Biochemist: Which surface of the target does the binder cover?

Structural biologist: A mostly helical face of a Pseudomonas chemotaxis protein, mixing methionines and other hydrophobic side chains with polar ones. The binder is a 78-residue minibinder that lays two helices against it.

Biochemist: Here is the target sequence: MTISGAALKAASASKSENSDIEDSGLPENIQSILKMIRAIKKKIAEVMAKLQAIMTNRSLSPEQARTQSMALQAEVAGLNASLTSANNSLNKALQESGASSESIVKAASLAMK

And the starting binder: SKKKGLLSVVQFIQQAYQGGQQFFQAFVIQVVFEAPEGDFDEEAREEIREAIKEGQKFFEKFQDVLIKIIKILLKLAN

Backbone model:
Amino acid sequence: MTISGAALKAASASKSENSDIEDSGLPENIQSILKMIRAIKKKIAEVMAKLQAIMTNRSLSPEQARTQSMALQAEVAGLNASLTSANNSLNKALQESGASSESIVKAASLAMK
Amino acid sequence: SKKKGLLSVVQFIQQAYQGGQQFFQAFVIQVVFEAPEGDFDEEAREEIREAIKEGQKFFEKFQDVLIKIIKILLKLAN
């Protein structure tokens, strides 16, 4: 069993954040919403990583850790609300454009990545 | 009408996945909020971080299953 160089190159190419959206063939407005969803999800992941890092930051007092985590909590809450709104916009845009079943599945798959 | 049904199921699955993610986020946030006051030594904190990583991997796998289900539903609609 061998791992081909083509497989490694494909994995490297898939590192582009939005190339899959841009190559999807979906309408421009759908692509724009998908890019926004992806940016929000990336920011949520960054904030969650900061929260987890607080657990191992030995230079923080308990009060400092609580204050920082409360601020990050508020940021996650706002980002989750934005994500919900963006997902609703995506579904509305798909309905209004009369998207095919294949386009609906493709958009949903891209939104969930 | 099959297309409308597909969109509704897809929307429900997306909402369920986001809800599960938010529940997991709340768990992580609560642990981080309680950890400064708790009697957690360094080993316990690392064990919690590993459990969080495993939970994240679970939700990634769950997401893959949901995408597969949506694709199967597409085939059935055709």

What kind of evidence do we have?

Structural biologist: Every structure and change in binding here is a computational prediction, not an experimental observation. Each round edits the best binder so far, the parent sequence.

Biochemist: What does E42P/I48M do?

Structural biologist: It is predicted to be deleterious. In the binder's second helix, position 42 loses its salt bridge to target R58, and position 48 stops resting on target M55. Either loss could matter, as could proline's tendency to disturb helices.

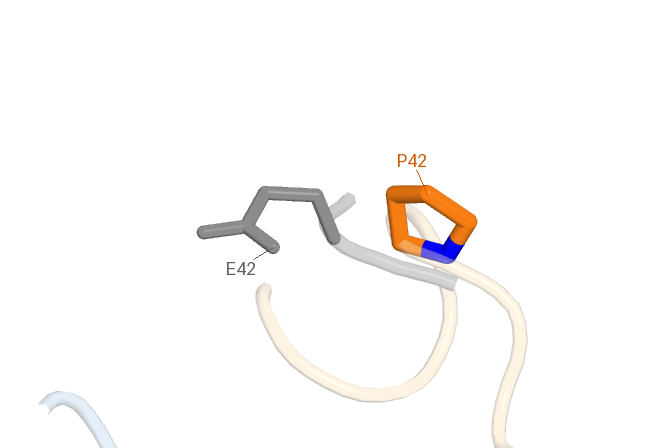
E42P, with the old binder overlaid on the new pose: old side chain gray, new orange, and target residues, blue in other close-ups, too distant to draw. Only one of the repeated predictions is pictured each time, with dashes for its possible hydrogen bonds; a bond that most other predictions lack is treated as absent in the text.

Biochemist: And I29V/R45Q?

Structural biologist: That pair is predicted to be neutral, so the parent sequence stays. Valine still meets target Q73, while glutamine gives up the arginine's hydrogen bond to the target's M55 backbone, which seems dispensable here.

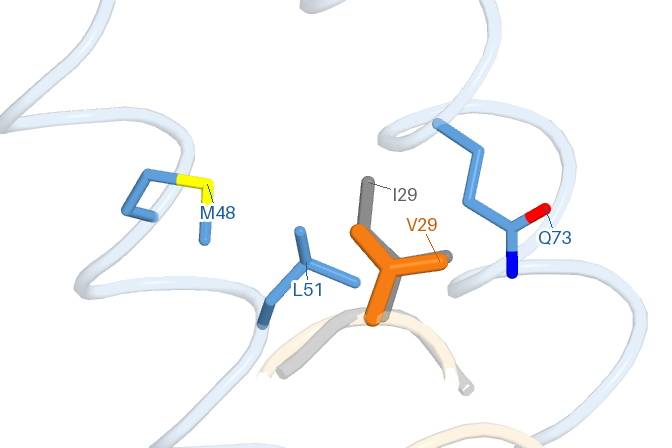
I29V beside target M48, L51 and Q73.

Biochemist: What about I52R alone?

Structural biologist: The prediction is deleterious. Arginine lies against target Q52 as isoleucine does, but binder V32 loses target L51 and I54. Hydrogen bonds gained elsewhere apparently fail to compensate.

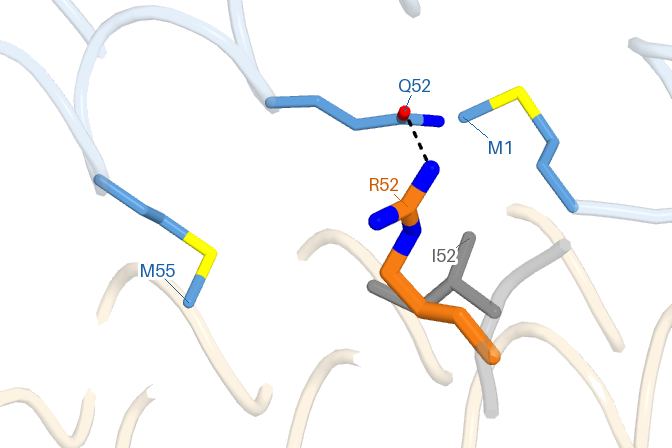
I52R with target M1, Q52 and M55.

Biochemist: How does L66A/K71R fare?

Structural biologist: It too is predicted to be deleterious. Alanine still reaches target M112, and either residue at 71 only grazes target V105 and S109. The smaller alanine may bury less of the methionine, though neither edit is isolated.

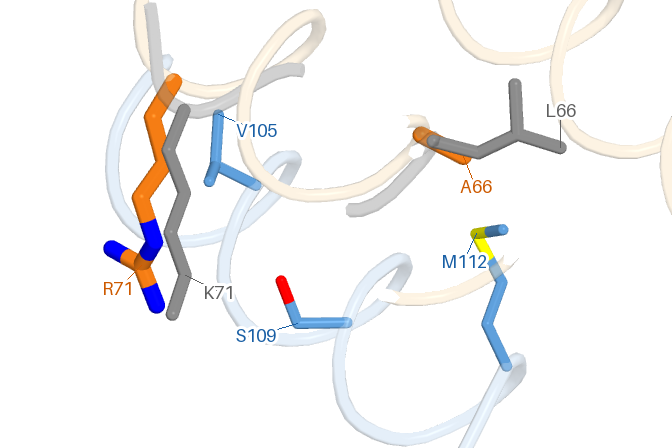
L66A/K71R near target V105, S109 and M112.

Biochemist: What happens with L6V/P36F?

Structural biologist: A neutral result is predicted. Position 6 keeps target S101. Phenylalanine keeps target A65 and trades P62 for I54 and M55, but binder V32 loses target I54, so the changes may cancel.

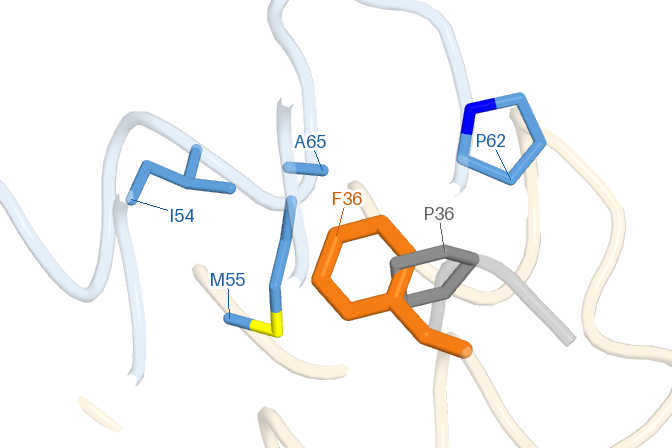
P36F among target I54, M55, P62 and A65.

Biochemist: And Q25I/R49K?

Structural biologist: Also predicted to be neutral. Isoleucine stays on target M48 and exchanges a hydrogen bond to N80 for hydrophobic contact with V76. Lysine only brushes target M55, where arginine sits against it.

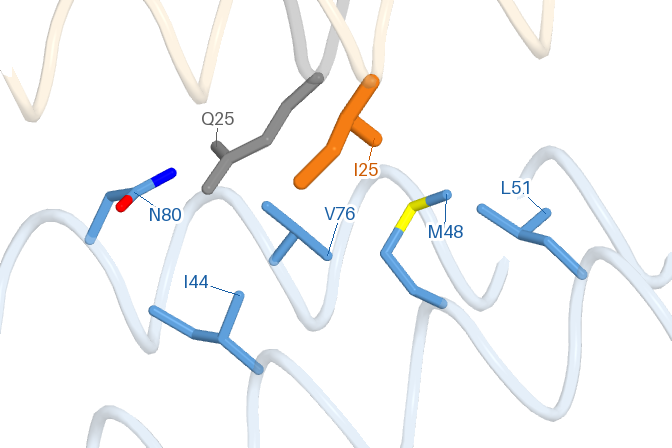
Q25I with target I44, M48, L51, V76 and N80.

Biochemist: What about Q25F/Q56S/L74W?

Structural biologist: This round is predicted to be strongly deleterious. In the parent sequence, Q25 meets target M48 and N80, Q56 skims target Q52, and L74 rests on target S101, E102 and V105. The edited binder cannot be placed reliably, so crowding by the rings is only a guess.

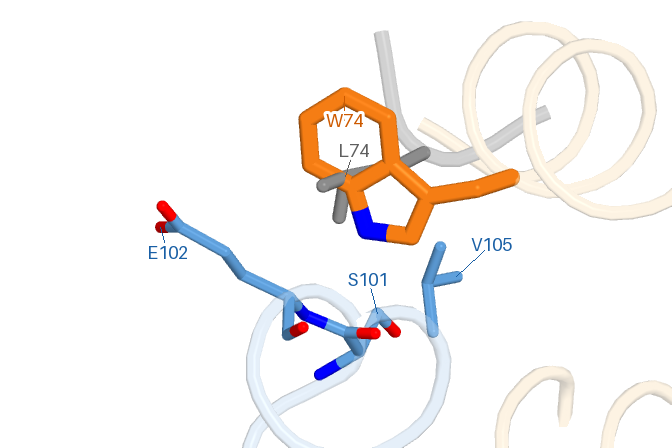
L74W near target S101, E102 and V105.

Biochemist: And Q25W/I29Y?

Structural biologist: Again the prediction is strongly deleterious. The placement is too uncertain to say what becomes of position 25's contacts, or position 29's with target Q73. This round and the previous one share an aromatic at 25, suggesting limited room there.

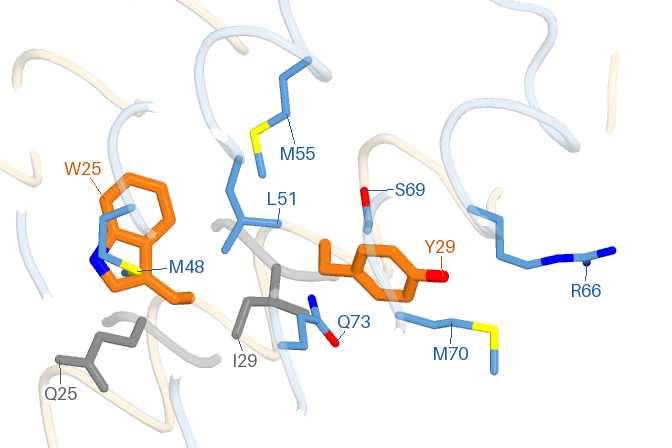
Q25W/I29Y with target residues including M48, L51 and Q73.

Biochemist: What does K71I do?

Structural biologist: It is predicted to be neutral. Both side chains hardly reach target V105, so the position looks peripheral.

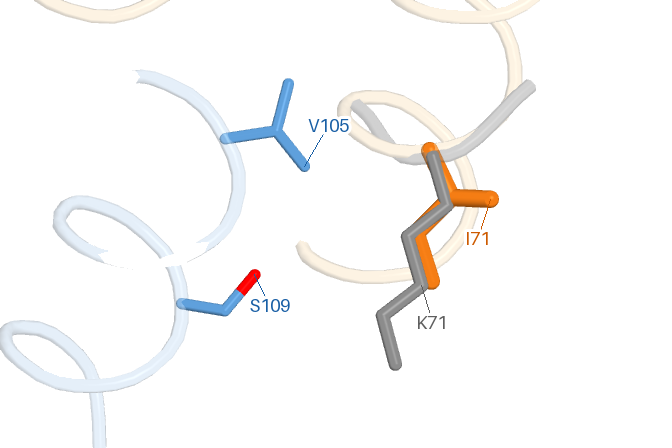
K71I beside target V105 and S109.

Biochemist: How about P36I/Q56E?

Structural biologist: The pair is predicted to be beneficial and enters the parent sequence. Isoleucine, near the end of the first helix, keeps target A65 and swaps P62 for R66. Glutamate turns a glancing contact with target Q52 into a hydrogen bond. Better packing, relief from a helical proline or the new bond could each contribute.

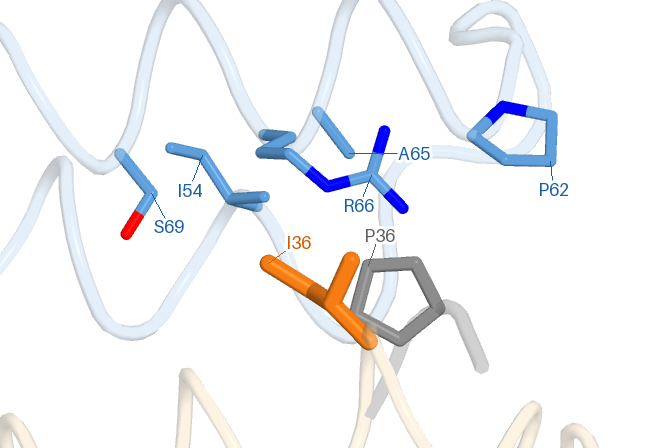
P36I among target I54, P62, A65, R66 and S69.

Biochemist: And Q11L/Q22L?

Structural biologist: Predicted to be neutral. The leucines settle against target N91 and N80 respectively, where the glutamines make little contact. Hydrophobic side chains probably gain little from such polar partners.

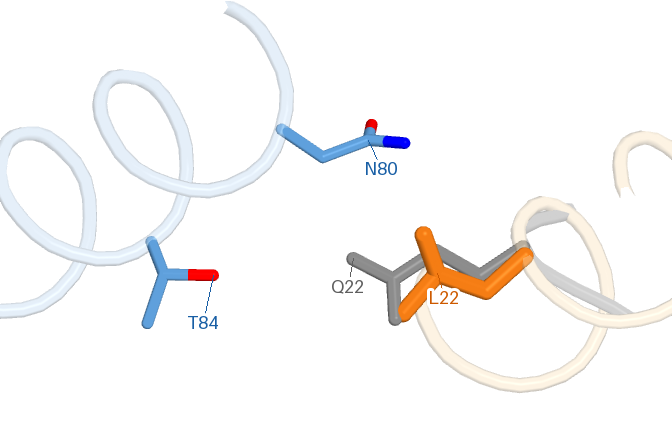
Q22L near target N80 and T84.

Biochemist: What happens with V32A?

Structural biologist: That edit is predicted to be deleterious. Valine spans target L51 and M55, whereas alanine reaches only M55. The lost methyl groups probably leave this hydrophobic patch underfilled.

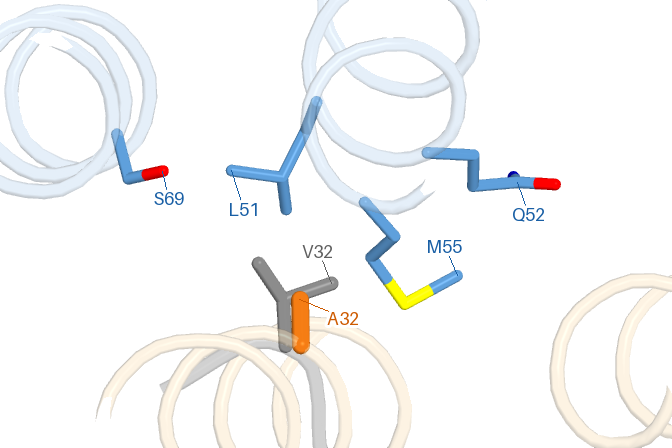
V32A with target L51, Q52, M55 and S69.

Biochemist: And I52R/I70F?

Structural biologist: A deleterious effect is predicted. Arginine adds a hydrogen bond to target Q52, but phenylalanine loses isoleucine's hold on target V105 and finds no lasting partner. Since I52R is unfavorable alone, I70F cannot be singled out.

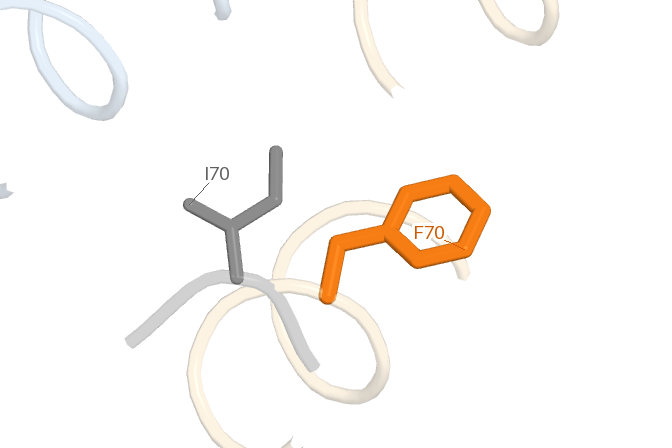
I70F, with the old binder overlaid on the new pose and no target residue near enough to draw.

Biochemist: What about I13L/V28F/A35R?

Structural biologist: Together they are predicted to be strongly deleterious. Position 13 stays at the fringe of target M112. Phenylalanine spreads from target M48 onto L51, Q52 and M55, while binder V32 loses target L51. Arginine forfeits alanine's contact with target M55. The ring may crowd its neighbors, or a charge may suit this patch poorly.

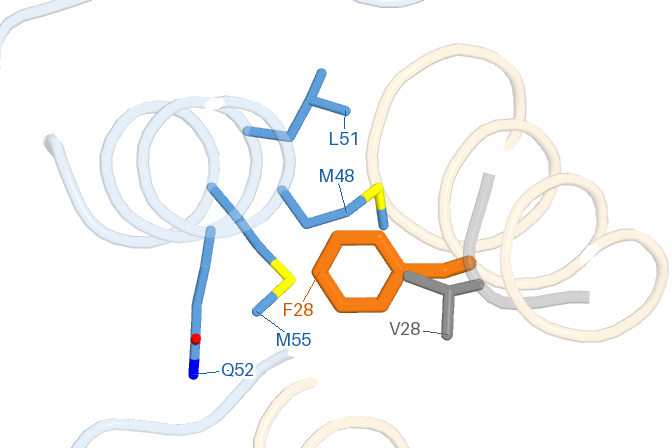
V28F against target M48, L51, Q52 and M55.

Biochemist: And A35V?

Structural biologist: It is predicted to be beneficial and is carried forward. Valine keeps the contact with target M55 and probably covers more of it, which fits arginine's failure to engage there. Nearby, binder I29 gains target M48, and binder F33 gains target S69 and M70.

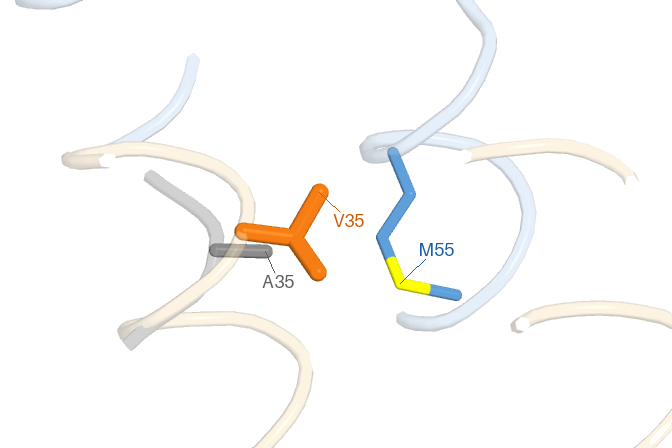
A35V beside target M55.

Biochemist: How does L7M/I29Y/I48K fare?

Structural biologist: The prediction is beneficial, and all three join the parent sequence. Methionine keeps target Q95 and I104 and adds N91. Tyrosine has the same target partners as isoleucine, M48, L51 and Q73, while lysine lets go of target M55. These contacts do not reveal which edit helps. Still, tyrosine fits at 29 and the contact at 48 is expendable here, which casts suspicion on Q25W and E42P in the earlier rounds.

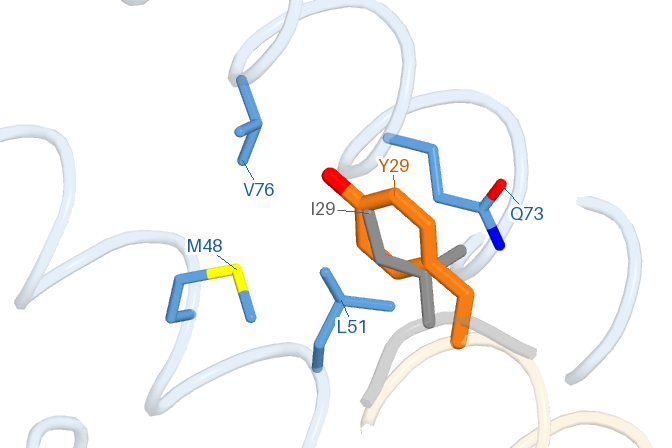
I29Y with target M48, L51, Q73 and V76.

Biochemist: What about Y29F/R45E?

Structural biologist: That is predicted to be deleterious. Phenylalanine keeps tyrosine's partners and adds target L72 and V76, but glutamate loses the hydrogen bond to the target's M55 backbone. R45Q loses that bond in a neutral round, so the negative charge or the missing tyrosine hydroxyl may matter more.

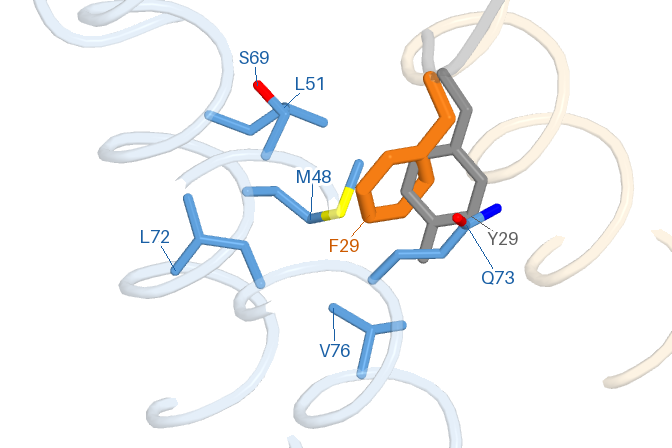
Y29F among target M48, L51, S69, L72, Q73 and V76.

Biochemist: And G5A/Q22R/V28I?

Structural biologist: They are predicted to be neutral and are not kept. Position 5 has no stable target partner either way, and 22 still only grazes target N80. Isoleucine keeps target M48 and adds Q52, so modest growth at 28 seems tolerated.

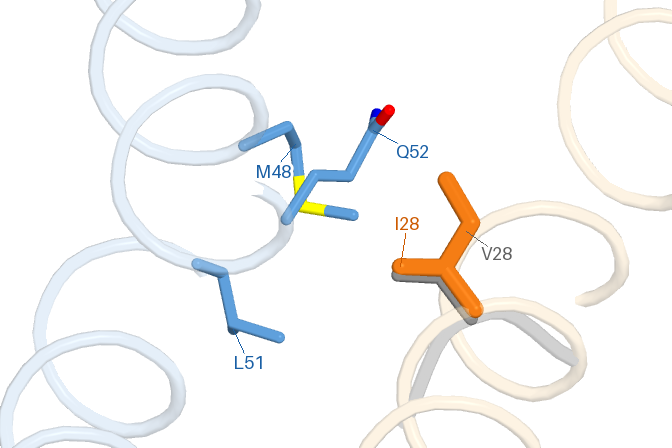
V28I beside target M48, L51 and Q52.

Biochemist: Which design is best overall?

Structural biologist: The one carrying L7M/I29Y/A35V/P36I/I48K/Q56E, which is predicted to bind far better than the start, with a confidently modelled interface. Its sequence is: SKKKGLMSVVQFIQQAYQGGQQFFQAFVYQVVFEVIEGDFDEEAREEKREAIKEGEKFFEKFQDVLIKIIKILLKLAN

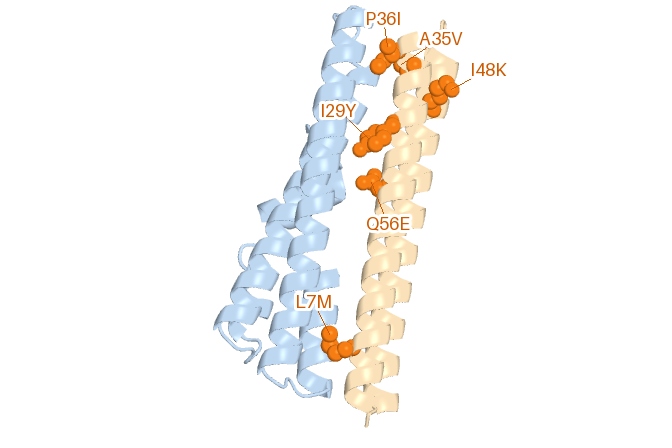
The whole final complex, with the target pale blue, the binder pale orange and side chains that differ from the start as orange spheres.

Biochemist: So what does this target want from a binder?

Structural biologist: The predictions favor moderately sized hydrophobic side chains along target M48, L51 and M55: valine or isoleucine at binder position 28 and valine at 32 and 35, with room for tyrosine at 29. Single edits give the clearest support for 32 and 35. Isoleucine at 36, beside target A65 and R66, is favored jointly with glutamate at 56, although the latter's hydrogen bond does not persist in the final model.

At the other end, binder L6, M7, I67, I70 and L74 supply nonpolar cover around target I104, V105 and M112. Polar links remain too: binder Q18 and Q25 hydrogen-bond to target T84 and N80, and binder E37 and E42 pair with target R66 and R58.

The predictions disfavor alanine at binder position 32 and arginine at 52. Less certainly, because they come with other edits, they also disfavor aromatics at 25, 28 and 70, tryptophan at 74, arginine at 35, proline at 42, glutamate at 45 and alanine at 66.